# Editing a nanobody against an acidic DUF4258 surface

A surface crowded with carboxylates poses a chemical problem: water already solvates those groups well, and a binder must repay the cost of displacing it. The target here, a DUF4258 domain-containing protein from Actinomycetota, offered such a site, with acidic and small nonpolar residues spread over helix, strands and loops. All structures and binding outcomes below were computed, and none has been tested experimentally.

Target sequence: MVLTDHVFDKVRSIDMTLAEFEELLGGGAVIEEAAVDDGVKELVLIIEWTRPLHVVVVVDDIREEERIVTVYEPDKERWSADYKVRKP

Starting nanobody: QVQLQESGGGLVQPGGSLRLSCAASGTIFSLNEMGWYRQAPGKERELVASISPLGNTKYAESVEGRFTISRDNVKNTLYLQMNSLKPEDTAMYYCRDERRGSWGQGTQVTVSS

Folding the sequences together gives this model.
């Protein structure tokens, strides 16, 4: 798992340890994916925290690692009630 | 594509033991929470055990103390050691990659005298 300082600060700002983040991400649901130059970009939904989270990751199967691009709480006005589908 | 292949099922007498395996490919196994589920005829599929990327385990009450889930992240293989088997453990057993929602085809476990 590869994190920037920005992402690390984001995780800490919601009172989540890195161990909790790794566990929740591993059990999260991939709701979108797309091929990119160095792997597969995934949007992962985490429901098992105090509020829903979206995590954007790039998974590199060759290096067997994931890079965390961003973490955010999905906007209910932009997402369906289950946070899986974008609203128009 | 995630591919999951279960093996190790079979027919055993009550009190016997079996070890199930699930070989995974098409995913970074070490990053994913993995689970064993079972489905008996006429019943809904239920969680039996799960194991997190860091090795934390959960068990259904009906199997706790008798079943042990484990993983080998080098071989990309999930295991279920089943001891003290009972007729009510009879079911098709499925491996699941919890992050991708992918299922294996299942392996039959039958506990009968």
């Amino acid at each position: 798992m590869v994190l920037t300082d920005h992402v690390f600060d984001k995780v800490r700002s919601i009172d989540m340890t890195l161990a909790e983040f790794e566990e929740l991400l591993g059990g999260g649901a991939v709701i979108e994916e797309a091929a990119v130059d160095d792997g597969v970009k995934e949007l992962v939904l985490i429901i098992e925290w105090t509020r829903p989270l979206h995590v954007v990751v790039v998974v590199d199967d060759i290096r067997e690692e994931e890079r965390i691009v961003t973490v955010y709480e999905p906007d209910k006005e932009r997402w369906s009630a289950d946070y899986k589908v974008r609203k128009p | 594509q995630v591919q999951l292949q279960e093996s190790g099922g079979g027919l055993v007498q009550p009190g016997g033991s079996l070890r199930l395996s699930c070989a995974a490919s098409g995913t970074i196994f070490s990053l994913n929470e993995m689970g064993w589920y079972r489905q008996a005829p006429g019943k809904e599929r239920e969680l039996v055990a799960s194991i997190s990327p860091l090795g934390n385990t959960k068990y259904a009450e009906s199997v706790e103390g008798r079943f042990t889930i484990s993983r080998d992240n080098v071989k990309n293989t999930l295991y279920l050691q089943m001891n003290s088997l009972k007729p009510e453990d009879t079911a098709m057993y499925y491996c699941r990659d919890e992050r991708r929602g992918s299922w294996g085809q299942g392996t039959q476990v039958t506990v009968s005298s």

Numbering runs sequentially along each chain, without an antibody scheme. Each design was made from, and compared with, the best so far, called the incumbent. Edits always refer to the binder.

At the start, the binder's CDR1 lay against target Gly26, Gly27 and the stretch from Val59 to Glu66. CDR2 met the helix bearing target Ala19, Glu22 and Glu23, while CDR3 reached target Leu25, Gly26, Val30, Glu42 and Glu66.

## Design 1: T57I

The predicted consequence of T57I was essentially preserved binding. Neither threonine nor isoleucine at this CDR2 position kept steady contact with the target, which probably explains why losing the hydroxyl mattered little. The starting design remained the incumbent.

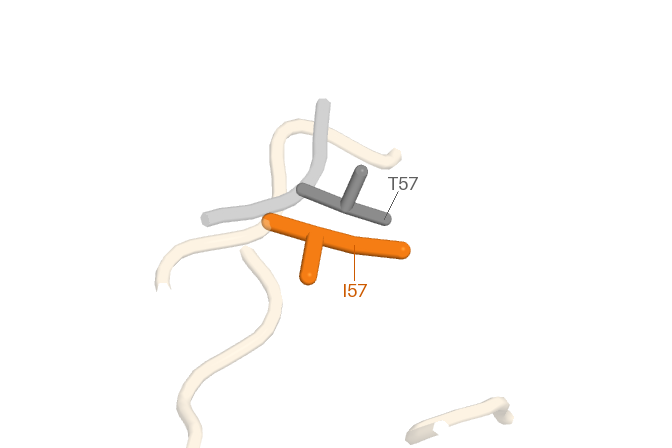
T57I, with no target residue near enough to draw; close-ups show old side chains in gray, new ones in orange and target residues in blue. Throughout, dashed lines are the polar contacts of just the one model drawn; the text goes by what most predictions agree on, which may be fewer bonds.

## Design 2: I28P+P53L+L54I

Edited by I28P+P53L+L54I, the binder was expected to bind less strongly. Binder Ile28 had rested against target Val59, Asp61 and Glu64, Pro53 had grazed the helix, and Leu54 had covered target Ala19, Glu22 and Glu23. The variant could not be placed reliably, so no single edit could be blamed. All were dropped.

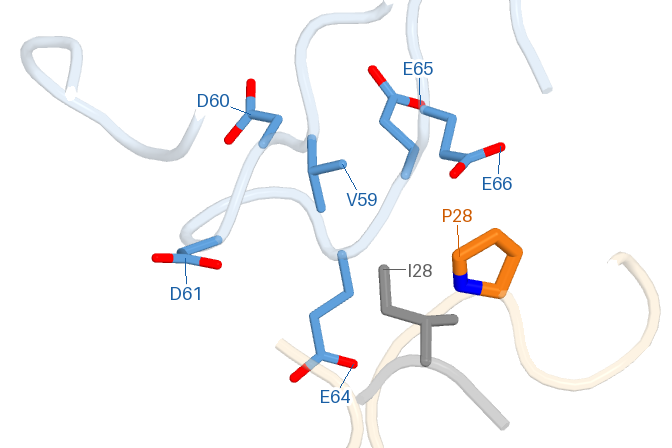
I28P beside target Val59, Asp61 and Glu64.

## Design 3: L54A+R99G+R100D

With L54A+R99G+R100D, the predicted grip was far worse. Binder Arg99 had formed salt bridges to target Glu42 and Glu66, and Arg100 to Glu42. Removing both positive charges, adding a carboxylate and shortening Leu54 plausibly all hurt, but no dependable pose emerged and the effects were inseparable. The incumbent stayed.

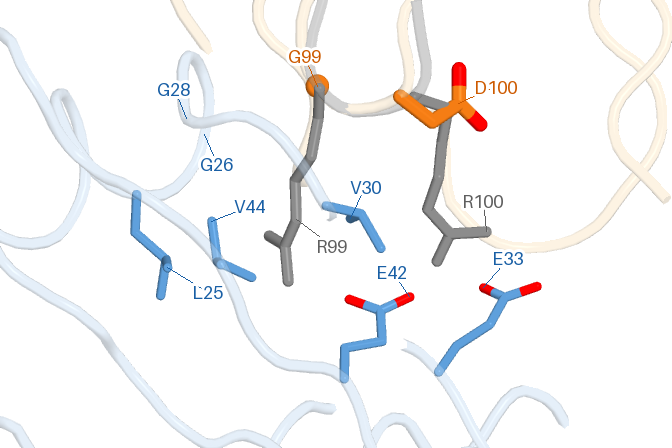
R99G+R100D overlaid on the earlier pose, near target Gly26, Val30 and Glu42.

## Design 4: N56L

N56L preserved predicted binding. In CDR2, binder Asn56 had hydrogen-bonded to target Glu23, which leucine only brushed, while binder Pro53 gained contact with that glutamate. The hydrogen bond seemed dispensable or compensated, but the edit brought no advantage and was not kept.

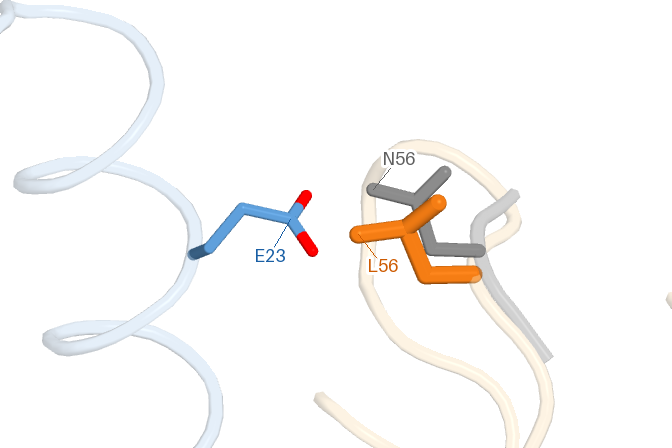
N56L next to target Glu23.

## Design 5: S30K

Once edited by S30K, the binder was predicted to bind more strongly. Ser30 in CDR1 had made no lasting contact, whereas lysine lay along target Glu64 and hydrogen-bonded to its backbone. The longer reach probably helped, and positive charge may have suited the acidic surroundings, although no salt bridge appeared. This became the incumbent.

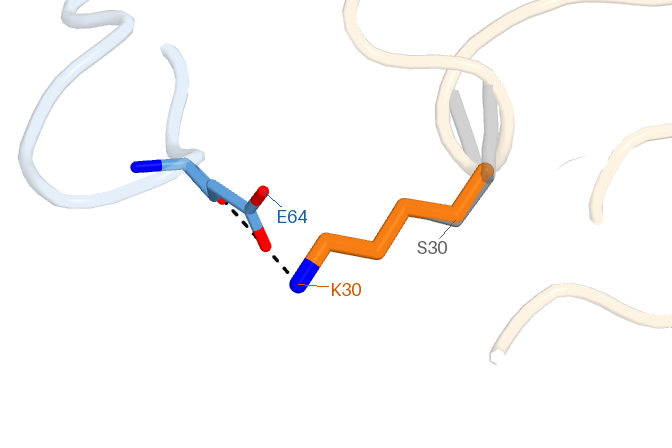
S30K beside target Glu64.

## Design 6: S52T

With S52T, the modelled grip was about the same. Threonine retained the hydrogen bond from binder Ser52 to target Glu23 and added some packing there. Either small hydroxyl side chain apparently served, and serine stayed.

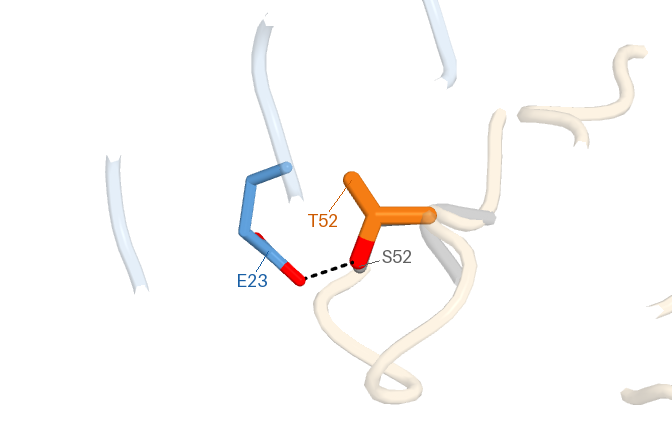
S52T next to target Glu23.

## Design 7: L54W+N56K+R99F

The computed consequence of L54W+N56K+R99F was greatly weakened binding. Bulkier residues replaced binder Leu54 and Asn56 at the target helix, and phenylalanine could not reproduce Arg99's salt bridges to target Glu42 and Glu66. The pose was too uncertain to apportion the loss, and the design was discarded.

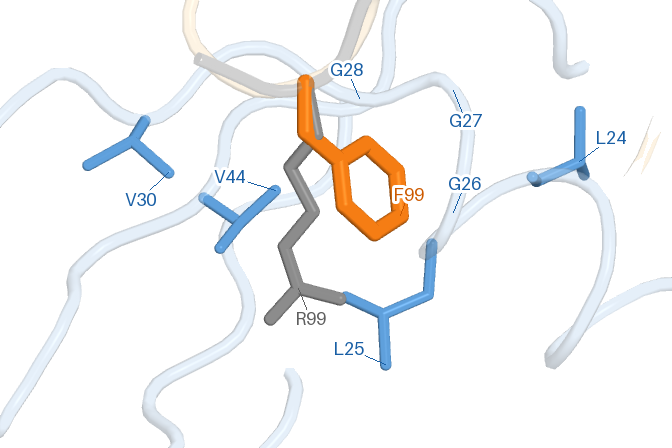
R99F overlaid on the earlier pose, near target Leu25, Gly26 and Val30.

## Design 8: L54Y

Edited by L54Y, the binder was expected to bind less strongly. Leu54 had spanned target Ala19, Glu22 and Glu23, with a backbone hydrogen bond to Glu23. Tyrosine touched and hydrogen-bonded to Glu22 alone. A new polar contact apparently could not replace leucine's broader fit, so leucine stayed.

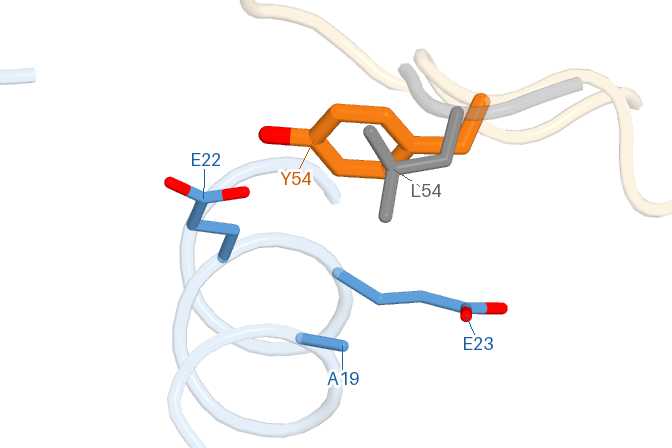
L54Y by target Ala19, Glu22 and Glu23.

## Design 9: P53K+L54H+R100S

With P53K+L54H+R100S, the predicted grip was much worse. Binder Pro53 had sat against target Gly26, Leu54 had covered the helix, and Arg100 had paired with target Glu33 and Glu42. No trustworthy pose resulted. Adding lysine in CDR2 did not rescue the combination, and nothing was retained.

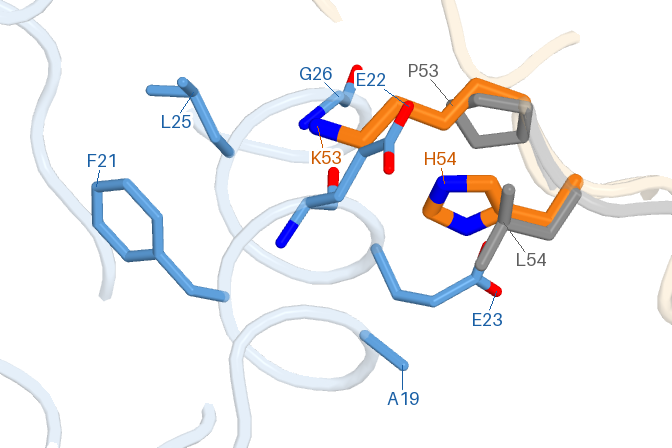
L54H+P53K overlaid on the earlier pose, near target Ala19, Glu22, Glu23 and Gly26.

## Design 10: L54F

L54F weakened predicted binding. Phenylalanine still touched target Ala19, Glu22 and Glu23, but leucine's backbone hydrogen bond disappeared, as did the bond from binder Ser52 to Glu23. Together with tyrosine, this suggested that an aromatic ring fitted the helix less well than a branched aliphatic chain. The edit was dropped.

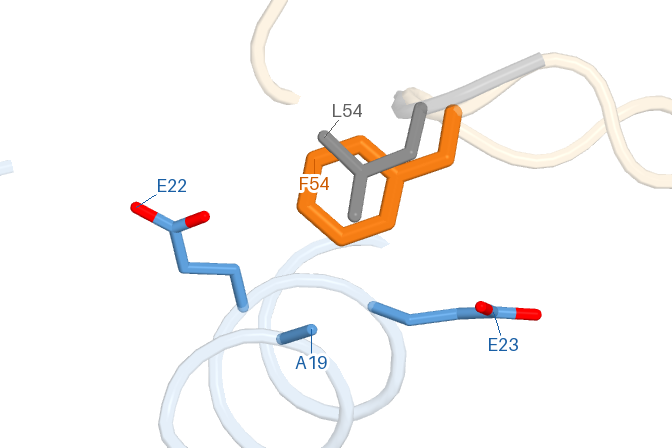
L54F against target Ala19, Glu22 and Glu23.

## Design 11: L31Y+N32T+P53A

Edited by L31Y+N32T+P53A, the binder was predicted to bind far more strongly. Leu31 in CDR1 had contacted target Glu66; tyrosine kept that contact, reached target Met1 and hydrogen-bonded to its backbone. Binder Thr32, like asparagine, only skimmed target Gly26, and Ala53 gave up proline's contact there.

Elsewhere, binder Ile28, Ser52 and Arg99 gained packing against target Glu65, Glu23 and Leu25, respectively. Binder Lys30 lost its hold on target Glu64, and Leu54 its backbone hydrogen bond. Tyrosine's ring and hydroxyl offered a plausible explanation for the gain, but no edit was isolated. All three entered the new incumbent.

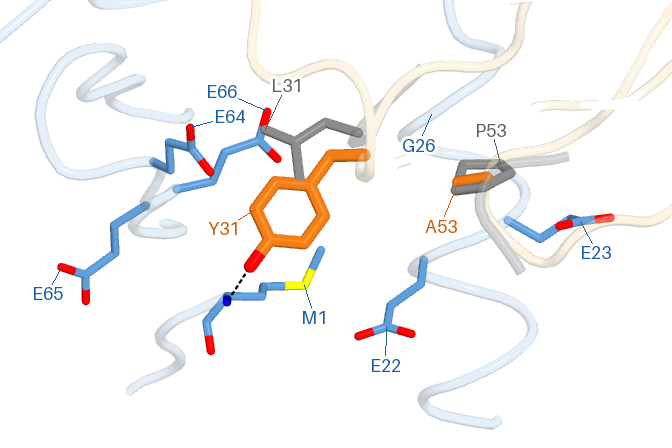
L31Y+P53A with target Met1, Glu22, Glu23, Gly26 and Glu66.

## Design 12: Y31K+E98N+R99N

With Y31K+E98N+R99N, the modelled grip was far worse. The edits removed the binder ring that met target Met1, Glu98's marginal touch on target Gly28, and the arginine bridging target Glu42 and Glu66. Without a reliable pose their separate costs remained unknown, and the incumbent stood.

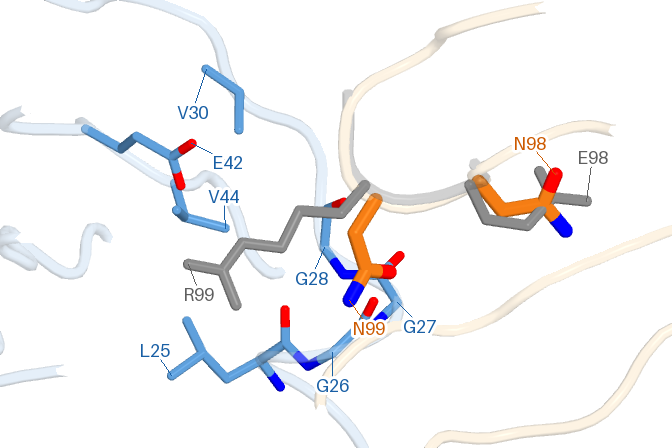
R99N+E98N overlaid on the earlier pose, near target Gly28, Val30 and Glu42.

## Design 13: Y31W+S52K+R99H

The predicted consequence of Y31W+S52K+R99H was severely weakened binding. The binder lost the hydroxyls of Tyr31, near target Met1, and Ser52, near target Glu23. Histidine, shorter and mostly neutral, was an unlikely substitute for Arg99's salt bridges. These remained chemical guesses because the placement was uncertain, and the edits were discarded.

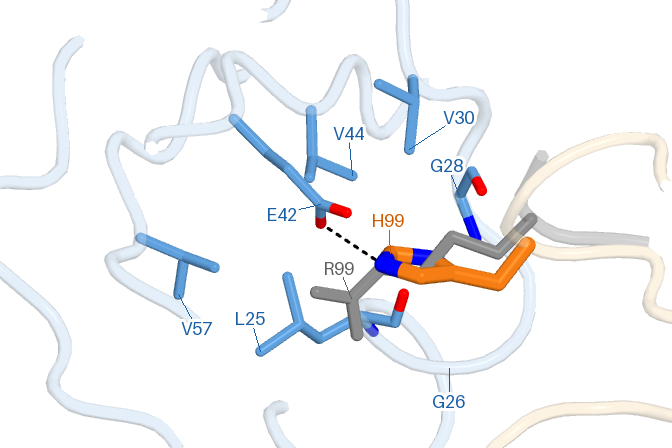
R99H near target Leu25, Gly26, Val30 and Glu42.

## Design 14: F29V

Edited by F29V, the binder was expected to bind more strongly. Neither residue at this CDR1 position touched the target steadily. However, binder Tyr31 gained contact with target Glu65, Ala53 met Glu22, and Leu54 recovered its backbone hydrogen bond to Glu23, while Ser52 lost some packing. The smaller side chain may have let the loops settle differently, an indirect effect the contacts could not establish. This became the incumbent.

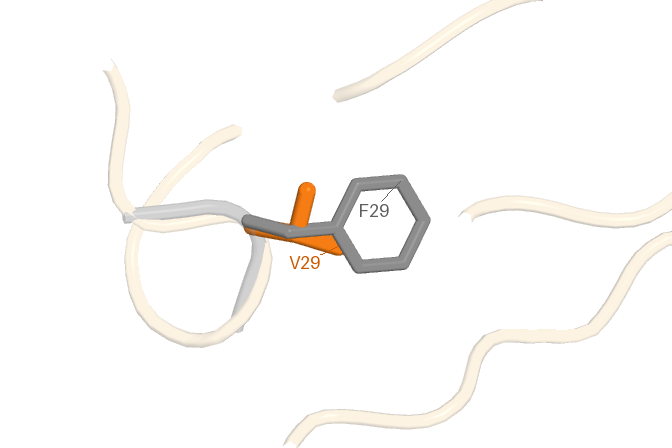
F29V, with no target residue close enough to draw.

## Design 15: R99L

With R99L, the predicted grip was far worse. Binder Arg99 had bridged target Glu42 and Glu66, hydrogen-bonded to the backbones of Leu25 and Val30, and lain against Gly26 and Val30. The variant adopted a different pose, with leucine merely grazing target Val59, Asp60 and Asp61. This single edit suggested that arginine's reach, charge and hydrogen bonding anchored the arrangement. Arginine stayed.

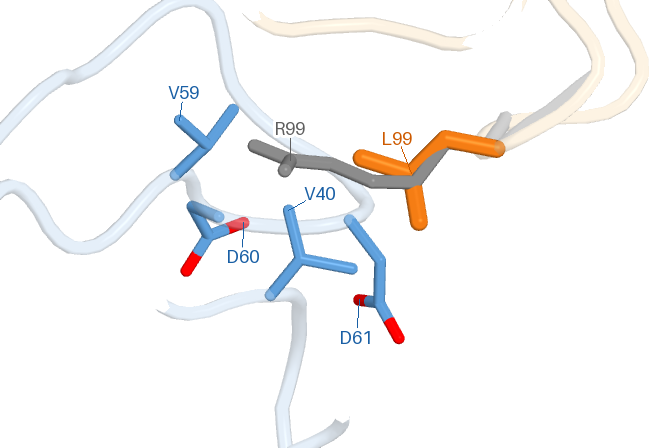
R99L near target Val59, Asp60 and Asp61, with the old binder overlaid on the new pose.

## Design 16: A53L

A53L greatly weakened predicted binding. Leucine kept alanine's contact with target Glu22 and backbone hydrogen bond to Glu23, and also reached Gly26, but binder Leu54 lost touch with Glu22. Extra bulk may have crowded the CDR2 tip, though these modest changes did not fully explain so large a loss. Alanine stayed.

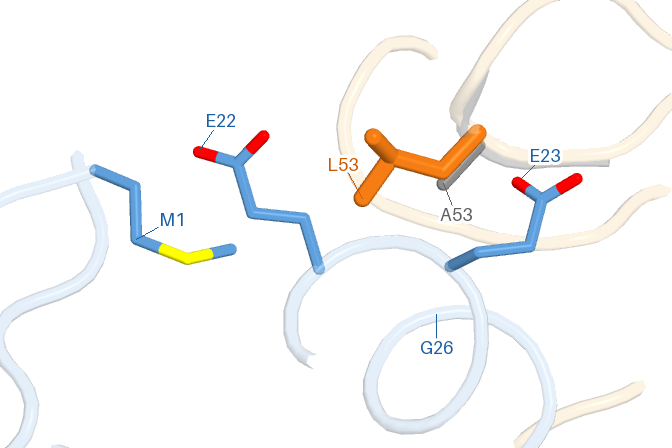
A53L beside target Glu22, Glu23 and Gly26.

## Design 17: I28F+L54V+R100Y

Edited by I28F+L54V+R100Y, the binder was expected to bind much less strongly. A ring replaced binder Ile28 against target Val59, Glu64 and Glu65, valine shortened the helix contact, and tyrosine removed the charge with which Arg100 had paired with target Glu42 and Glu66. No convincing pose was available to separate these effects, and the edits were dropped.

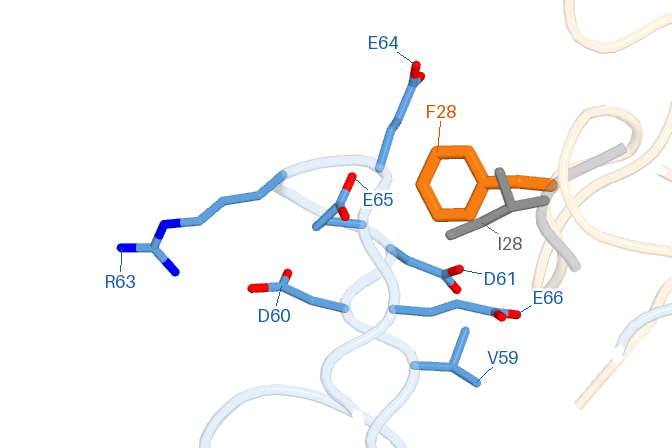
I28F overlaid on the earlier pose, near target Val59, Glu64 and Glu65.

## Design 18: S52P

With S52P, the modelled grip was worse. Proline lacked serine's hydroxyl and scarcely reached target Glu23. Binder Leu54 and Asn56 also lost their hydrogen bonds to that glutamate, and Leu54 its packing there, suggesting that the rigid ring had distorted CDR2. Serine stayed.

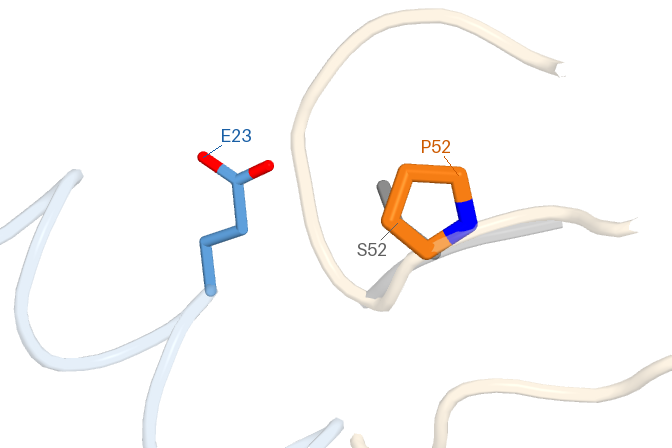
S52P next to target Glu23.

## The resulting binder

Design 14 was the best overall, carrying F29V+S30K+L31Y+N32T+P53A. It had a confidently modelled interface and was predicted to bind far better than the start.

Final sequence: QVQLQESGGGLVQPGGSLRLSCAASGTIVKYTEMGWYRQAPGKERELVASISALGNTKYAESVEGRFTISRDNVKNTLYLQMNSLKPEDTAMYYCRDERRGSWGQGTQVTVSS

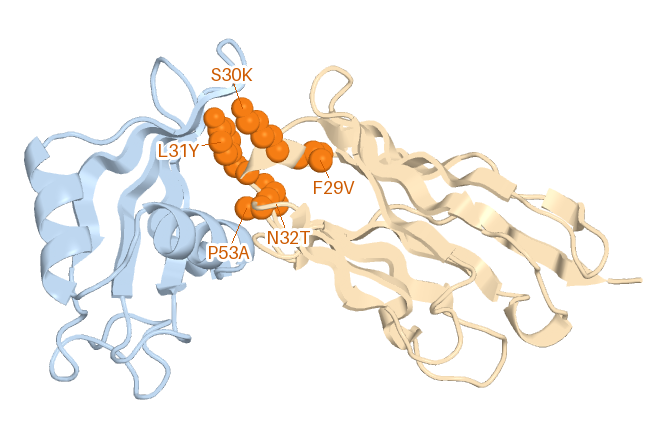
The final complex, with the target pale blue, the binder pale orange and side chains differing from the start as orange spheres.

## What this target wants

In CDR3, the predictions favored arginine at binder position 99, pairing with target Glu42 and Glu66 while its backbone bonded to target Val30. Every design replacing it fared far worse. Arg100 engaged the same glutamates and seemed worth keeping, although it was never edited alone.

In CDR2, they favored a small hydroxyl residue at 52 for target Glu23, a compact residue at 53, and leucine at 54 across target Ala19, Glu22 and Glu23. Positions 56 and 57 tolerated the aliphatic replacements tried.

In CDR1, the favored design placed Ile28 against target Val59, Glu64 and Glu65, and Tyr31 against target Met1, Glu65 and Glu66, with hydrogen bonds to Met1 and Glu65. Binder Glu33 bonded to target Gly26 backbone to backbone. Valine at 29 helped without direct contact, and lysine at 30 helped when introduced, though its contact later vanished. Tyr31, Thr32 and Ala53 were supported as a group.

The predictions argued against proline at 52, leucine at 53, aromatic rings at 54 and, above all, giving up Arg99.